# Designing a minibinder against ECF sigma-E

The target was the ECF RNA polymerase sigma-E factor from Fundidesulfovibrio.

Target sequence: MGKALMGDAQAVRRVLDGDTEAFEVLVRTHQEHLFRLLSRHLPRSEVAEAAQEALLDAYQNLAKLREPDRFRSWLSAIAMRRAADFWREHARRSEKGVDFSDPEQSTWIEELMAEDSAQRFEELAGRREAVKLVETLLDGLGPEDRIAVELFYAEEYGVGEIAEMLGWGESKVKVRLHRARKKMARQCETLLGRGVRP

Starting binder: SERERRLYRDLRRLRGILRRARRAKDPEERERALREFREALVEMGISPDVANFLARIAPHIVDDEDVLEAFVIILAFIVAAAR

In silico complex, binder last:
């Protein structure tokens, strides 16, 4: 690959110019990321449909993307809005759960380590602990809070934009982000006592 | 709003350092980037113990862009809590 975003921007422009097959390039490039993102925020049974709907929405609204080199971020926002819609419709008795707490990637890493030589075990063990830390901290948030966090920190949407996307008031967005920060800080301090003091 | 701009600026700085560590061609360049990462965290108000721990796990996660982005989200929480 040449530059990181060159393929996306070019594929977006080609689709907008009528080469609809170029959208398959965008799907192939981003589908794994999209599925992983949605798996962190939706029950497993909902992921495939949400991914398909997000890609269709992105295709149908591609002309609204102002900066073609930001396709991945824009697609992620569309997906997160759909995840938020799901939880808004099911939030009254939300037991949203432990499905997102399954670290499929850590299991994948453990399987890889079982196939590798012993000399690589130490490097993969450190990677496993790092990935586990990240996933454990994110799993400490409820589903709507995790979505808000992704929109704010990863996608850099403002509080007002997030409020519109999630159907919240701006004060609710601020309160939820504040609580998430405090919870993550406490969890990091807890893991430091375990992770730093062998 | 000013707090948000500062946070985004801090996150872009941290993300840039981590990507430099990812792209480093030799161990000295990578270690220099990781030292900058630790120092940046301390400048942002993170305790030296937490900064040291985060700098020790960073090399293990920077090679996967999705894990790197998730890590940056975690850093955002830590930095925002430290002010």
């Amino acid at each position: 690959m040449g530059k990181a975003l060159m393929g996306d921007a070019q594929a977006v422009r080609r689709v907008l110019d009528g080469d609809t097959e170029a959208f398959e390039v965008l799907v192939r490039t981003h589908q794994e990321h999209l599925f992983r993102l949605l798996s962190r925020h939706l029950p497993r049974s909902e992921v495939a449909e949400a991914a398909q709907e997000a890609l269709l929405d992105a295709y149908q609204n591609l002309a609204k993307l102002r900066e073609p080199d930001r396709f991945r971020s824009w697609l992620s926002a569309i997906a997160m809005r759909r995840a938020a819609d799901f939880w808004r419709e099911h939030a009254r008795r939300s037991e949203k759960g432990v499905d997102f707490s399954d670290p499929e990637q850590s299991t994948w890493i453990e399987e890889l380590m079982a196939e590798d030589s012993a000399q690589r075990f130490e490097e993969l063990a450190g990677r496993r602990e790092a990935v586990k830390l990240v996933e454990t901290l994110l799993d400490g948030l409820g589903p709507e809070d995790r979505i808000a966090v992704e929109l704010f920190y990863a996608e850099e949407y403002g509080v007002g934009e997030i409020a519109e996307m999630l159907g919240w008031g701006e004060s609710k967005v601020k309160v939820r982000l504040h609580r998430a920060r405090k919870k993550m800080a406490r969890q990091c301090e807890t893991l430091l006592g375990r992770g730093v003091r062998p | 709003s000013e707090r948000e701009r500062r946070l985004y600026r801090d996150l872009r700085r941290l993300r840039g350092i981590l990507r430099r560590a990812r792209r480093a061609k030799d161990p000295e360049e990578r270690e220099r980037a990781l030292r900058e990462f630790r120092e940046a965290l301390v400048e942002m108000g993170i305790s030296p113990d937490v900064a040291n721990f985060l700098a020790r796990i960073a090399p293990h996660i920077v090679d996967d862009e999705d894990v790197l982005e998730a890590f940056v989200i975690i850093l955002a929480f830590i930095v925002a809590a430290a002010r």

All structures and changes in binding described here were computed by a model rather than measured.

## The binder's helices

The first mutant, Ile73Asn+Phe77Asp, showed a loss of predicted binding relative to the starting design. It made two hydrophobic side chains of binder helix 4 polar, possibly removing surface suited to burial, although neither design could be placed reliably on the target.

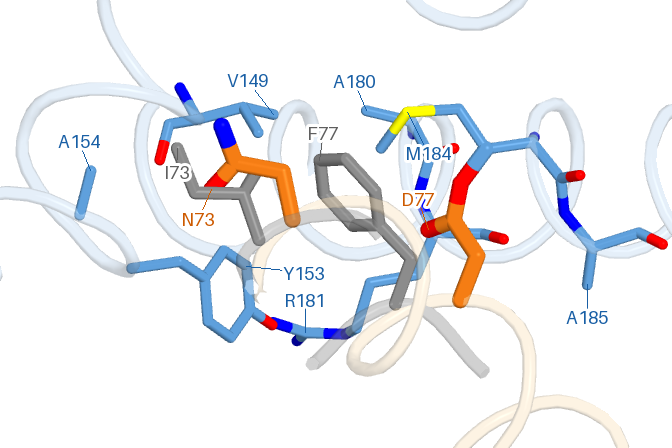
Ile73Asn+Phe77Asp, with old side chains in gray, new ones in orange, and target residues including Val149, Tyr153 and Met184 in blue. In every panel, a dashed line is a polar contact in that particular model; the text follows the consensus of the predictions, so the two can differ.

According to the model, Phe53Leu+Ile57Phe left binding about the same. Both helix 3 positions stayed hydrophobic and the binding mode stayed uncertain, so the starting design remained the parent sequence.

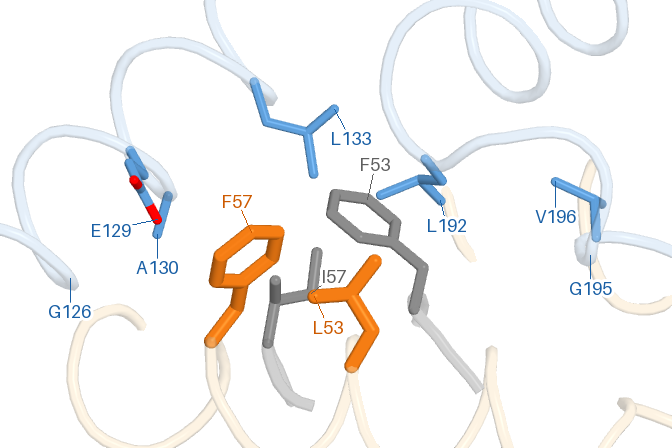
Phe53Leu+Ile57Phe with target Ala130, Leu133 and Leu192.

With Ile73Tyr+Ala76Ser, the binder was predicted to be a looser partner. Helix 4 acquired bulk and hydroxyl groups, but there were no dependable contacts to explain the loss.

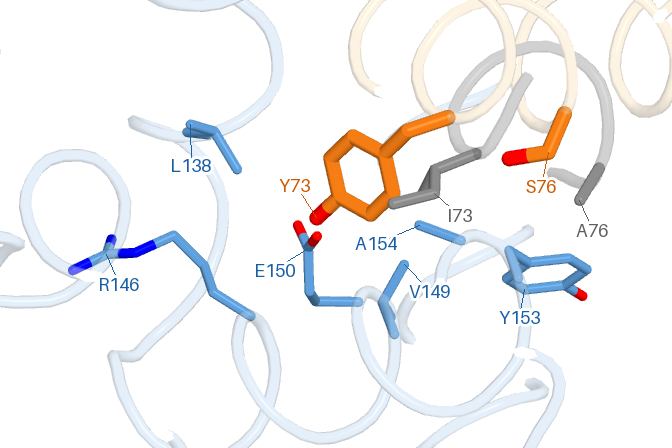
Ile73Tyr+Ala76Ser with target Leu138, Glu150 and Tyr153.

For Phe71Tyr+Phe77Tyr, computed binding fell below that of the parent sequence. Each helix 4 ring gained a hydroxyl, which is costly to bury unpaired, though whether either was buried was unresolved.

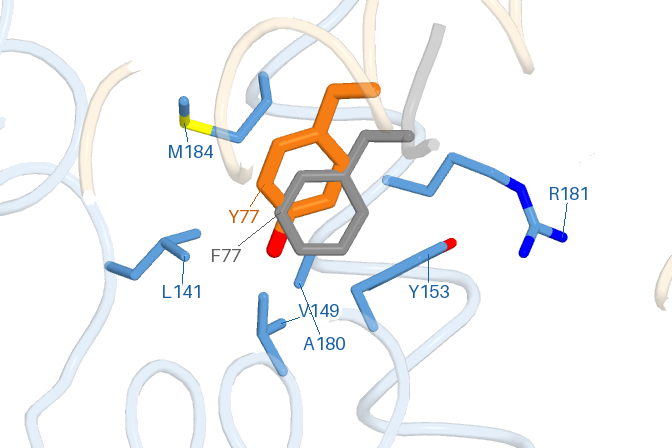
Phe77Tyr with target Leu141, Tyr153 and Met184.

The model indicated that Asp64Trp+Ala76Tyr weakened the interface. Large aromatic side chains in a binder loop and helix 4 did not settle the binder into a defined position.

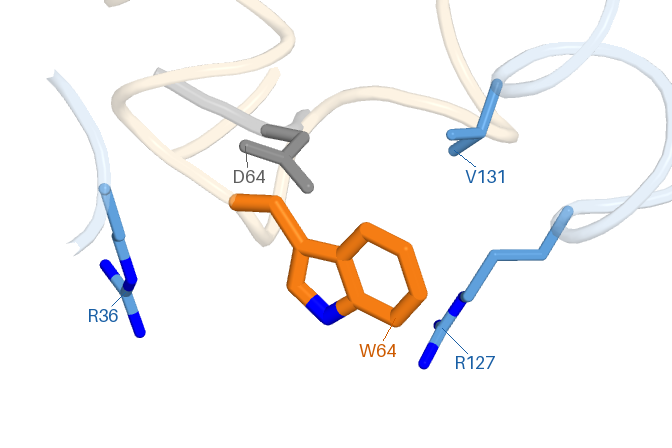
Asp64Trp with target Arg36, Arg127 and Val131.

Introducing Leu11Ile+Arg12Met was expected to loosen the association. Helix 1 lost a charge and gained a beta-branched residue, which helices generally favor less, but the complex was too uncertain to reveal a cause.

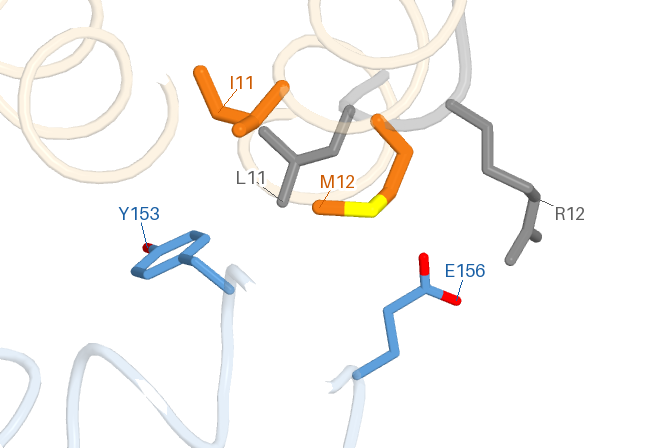
Leu11Ile+Arg12Met with target Tyr153 and Glu156.

When Val50Ala+Phe77Arg was examined, the result was a loss of predicted binding. It trimmed a hydrophobic side chain in helix 3 and put a charge into helix 4, again without a credible docking arrangement.

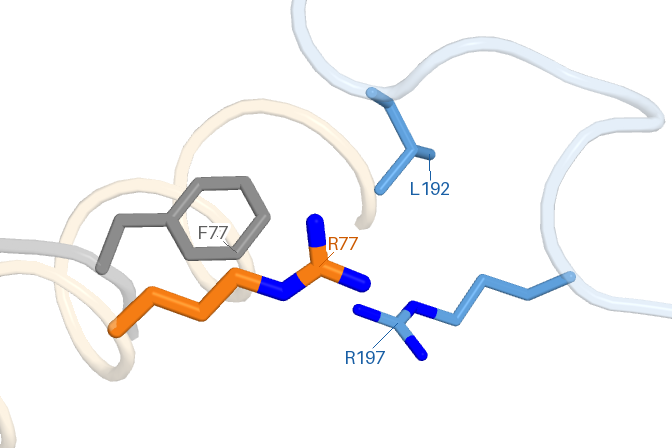
Phe77Arg, with the old binder superimposed on the new pose, and target Leu192 and Arg197.

## Helix 4 and the flanking positions

In the model, Ala70Met+Ala81Glu strengthened the interface, and this mutant became the parent sequence. The binder now had a defined position. Its Met70 lay against target Glu135 and Leu138, while its Glu81, three turns along helix 4, formed a salt bridge with target Arg181 and touched target Ala185. The longer side chains may have fixed the helix in register, although their contributions could not be separated.

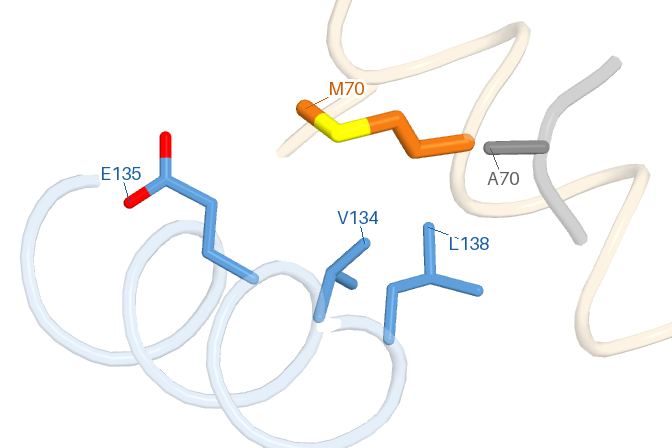
Ala70Met with target Val134, Glu135 and Leu138.

Leu7Phe+Ile46Arg made the binder a looser partner in the prediction. Binder Leu7 had rested against target Tyr153, whereas the binder's loop residue Ile46 had no persistent target contact. The mutant's placement became uncertain, perhaps through crowding by the ring or disturbance of the loop by the charge.

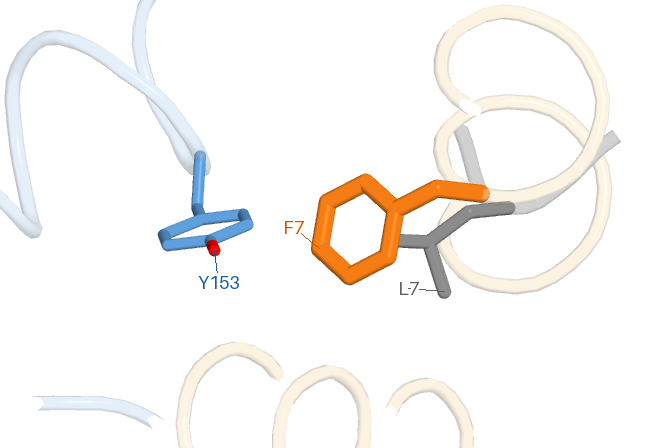
Leu7Phe with target Tyr153.

Val67Ala+Phe77Arg produced a large loss of computed binding. Binder Val67 had met target Val131, and binder Phe77 had sat among target Val149, Tyr153, Arg181 and Met184. The mutant could no longer be positioned reliably. Arginine plausibly suited this site poorly, since it was largely nonpolar and already had a positive charge beside it.

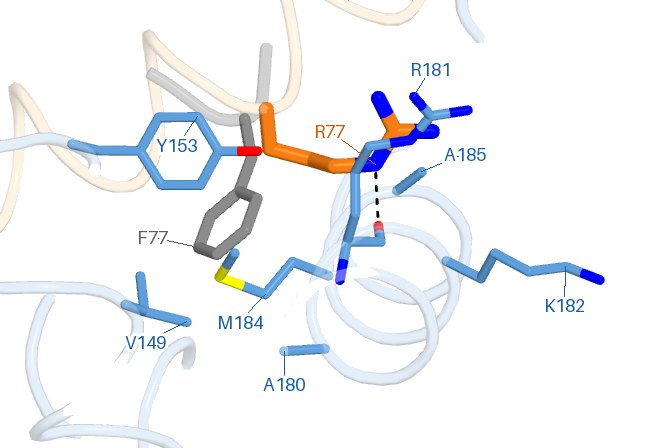
Phe77Arg with target Val149, Tyr153, Arg181 and Met184.

The model found that Tyr8Leu+Phe77Met greatly strengthened the interface, and both substitutions entered the parent sequence. Binder Met77 kept the ring's partners and also reached target Leu141 and Ala180, suggesting that a flexible hydrophobic chain fitted the pocket better. Binder Tyr8 had touched target Glu156 and hydrogen-bonded to the backbone of target Phe152, whereas Leu8 made no lasting contact.

Elsewhere, binder Phe53, Ile73 and Ile74 gained contacts with target Leu191, Val149 and Met184, respectively, while binder Glu65 left target Arg36. This pattern pointed to closer seating around the methionine, though neither substitution was tested alone.

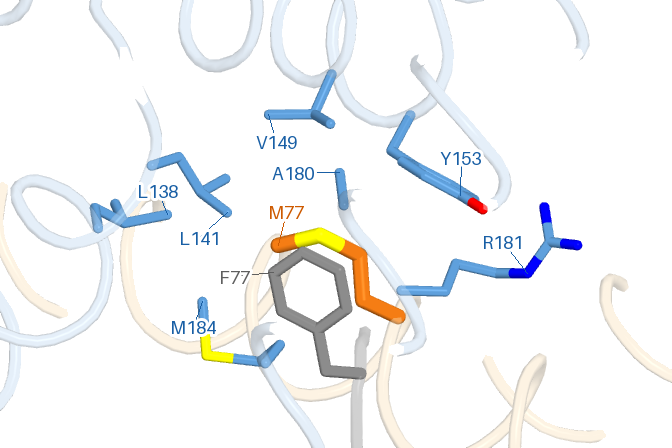
Phe77Met with target Leu141, Val149, Tyr153, Ala180 and Met184.

With Ile78Met+Ala80Lys, the binder was expected to be a far looser partner. Binder position 78 kept target Cys188 but lost target Met184, and binder Phe53 parted from target Leu191. Binder Lys80 lay against target Arg181, which alanine had only grazed, bringing like charges together. A new salt bridge from binder Asp66 to target Arg40 evidently did not compensate.

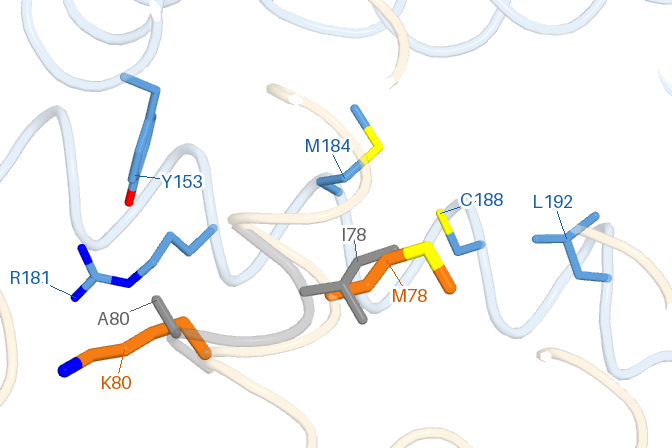
Ile78Met+Ala80Lys with target Arg181, Met184 and Cys188.

For Met77Arg+Ala80Val, predicted binding dropped far below that of the parent sequence. Binder Met77 had filled the nonpolar pocket, while binder Ala80 had only brushed target Tyr153 and Arg181. As with the earlier Arg77 mutants, no dependable complex emerged, which reinforced the inference that the pocket disfavored a positive charge.

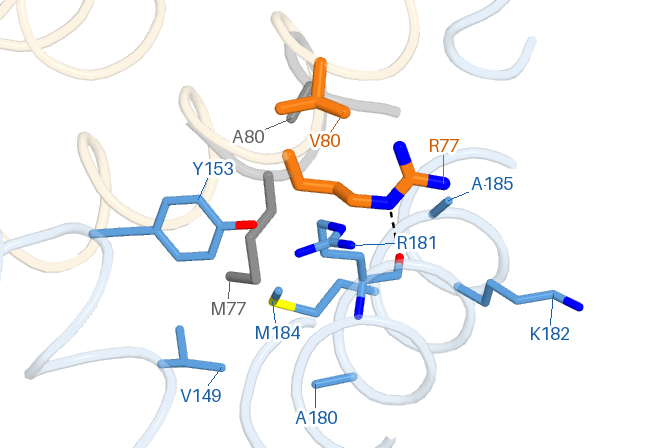
Met77Arg+Ala80Val with target Val149, Tyr153, Arg181 and Met184.

## The middle of helix 4 and the interface rim

By the model's account, Ile73Lys+Ile74Phe weakened the interface severely. Binder Ile73 had contacted target Val149, Glu150 and Ala154, and binder Ile74 had nestled among target Val134, Leu137, Leu138 and Met184. The mutant had no clear binding mode. Burial of lysine, despite the nearby glutamate, or crowding by phenylalanine could have been responsible.

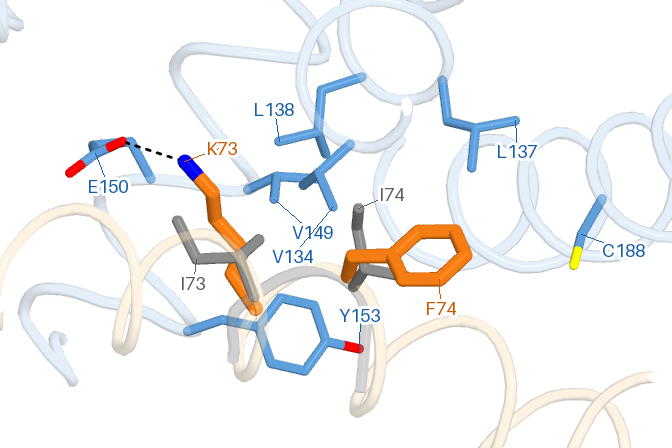
Ile73Lys+Ile74Phe with target Val134, Leu138, Val149 and Glu150.

Arg15Lys+Asp49Ala left the binder's predicted affinity essentially unchanged, and was not retained. Binder Arg15 had only skimmed target Tyr153, and lysine made no regular contact. Binder position 49 stayed marginally in touch with target Leu192. Both positions appeared peripheral.

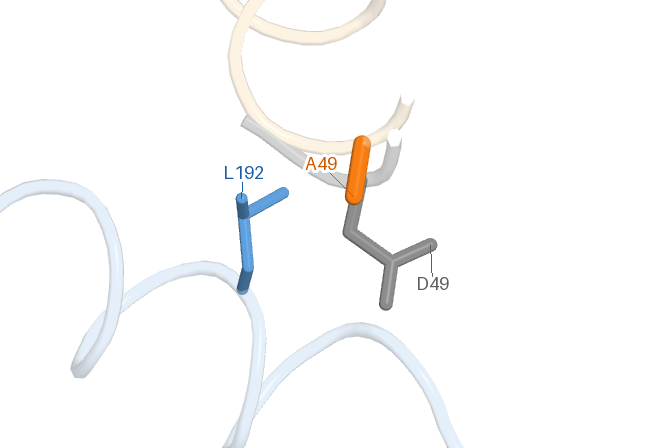
Asp49Ala with target Leu192.

Ile73Leu+Ala76Gly gave a gain in computed binding and became the parent sequence. Binder Leu73 kept isoleucine's partners and added target Leu138 and Tyr153. Binder Gly76 largely gave up alanine's contact with that tyrosine, while binder Leu11 gained one. Removing a methyl group may have let the ring settle against the leucines, although the changed branching at position 73 could equally have explained the gain.

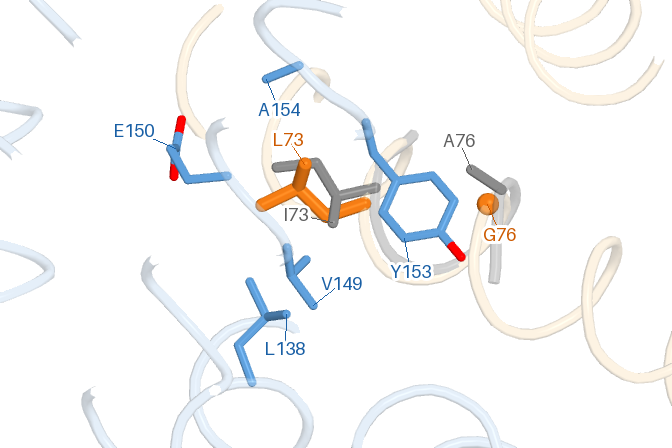
Ile73Leu+Ala76Gly with target Leu138, Val149 and Tyr153.

The model suggested that Val50Leu+Arg56Val left the interface about as strong, and the parent sequence was kept. Binder Leu50 added target Cys188 to valine's contact with target Leu192, while binder position 56 lost a glancing contact with target Phe121. Binder Asp66 also paired with target Arg40, but the additions brought no net benefit.

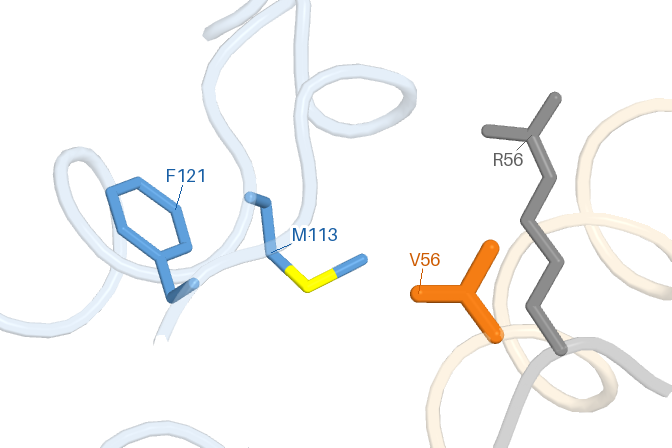
Arg56Val with target Met113 and Phe121.

With Met70Asp+Ile74Leu, the binder was predicted to hold the target about as tightly, and the pair was not adopted. Binder Met70 had touched target Arg40, Glu135 and Leu138; aspartate kept the last of these and formed salt bridges with target Arg40 and Arg146. Binder Asp66 also met target Arg40. However, binder Leu74 lost target Val134 and Leu138, and binder Leu73 and Ile78 lost target Ala154 and Met184, respectively. Better charge pairing may have offset poorer packing.

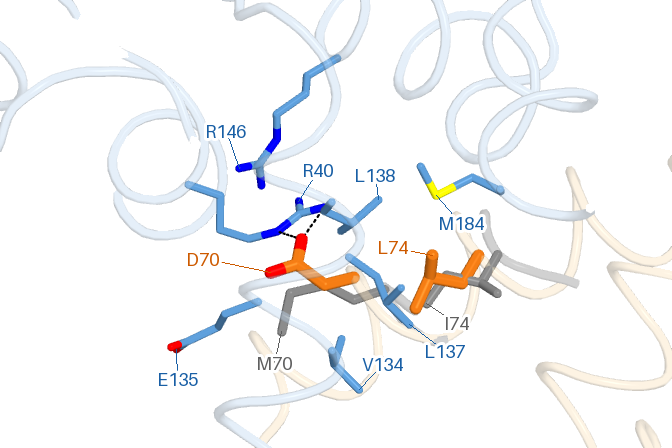
Met70Asp+Ile74Leu with target Arg40, Leu137, Leu138 and Arg146.

## The whole interface

The best design carried Tyr8Leu+Ala70Met+Ile73Leu+Ala76Gly+Phe77Met+Ala81Glu and was predicted to bind far better than the starting design, with a confidently modelled interface.

Final binder: SERERRLLRDLRRLRGILRRARRAKDPEERERALREFREALVEMGISPDVANFLARIAPHIVDDEDVLEMFVLILGMIVAEAR

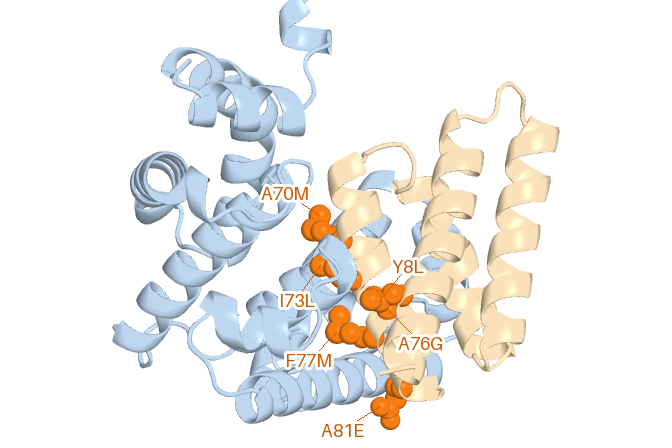
The final complex, with the target in pale blue, the binder in pale orange and side chains that differ from the start as orange spheres.

The predictions favored a hydrophobic face on binder helix 4. At its center, flexible Met77 occupied the pocket lined by target Leu141, Val149, Tyr153, Ala180 and Met184. The binder's aliphatic Val67, Leu73, Ile74 and Ile78 extended that face, with small residues at positions 76 and 80. Acidic residues suited its ends, where binder Glu81 paired with target Arg181 and Lys182, and binder Asp66 with target Arg36. Binder position 70 accepted methionine or, alongside Leu74, aspartate.

Other helices supported this core. On binder helix 3, nonpolar Val50, Phe53, Ile57 and Ile61 covered a target surface including Ala130, Leu133, Leu191 and Leu192. On binder helix 1, Leu7 and Leu11 met target Tyr153. In the final complex, binder Leu8 also touched target Glu156, which formed salt bridges with binder Arg12 and Arg15.

The predictions disfavored mutants with charged or polar side chains, including tyrosine, at binder positions 73 and 77, larger residues at 76 or 80, phenylalanine at 74 or methionine at 78. Because substitutions always came in pairs, these preferences remained inferences, the best supported being to keep arginine out of position 77.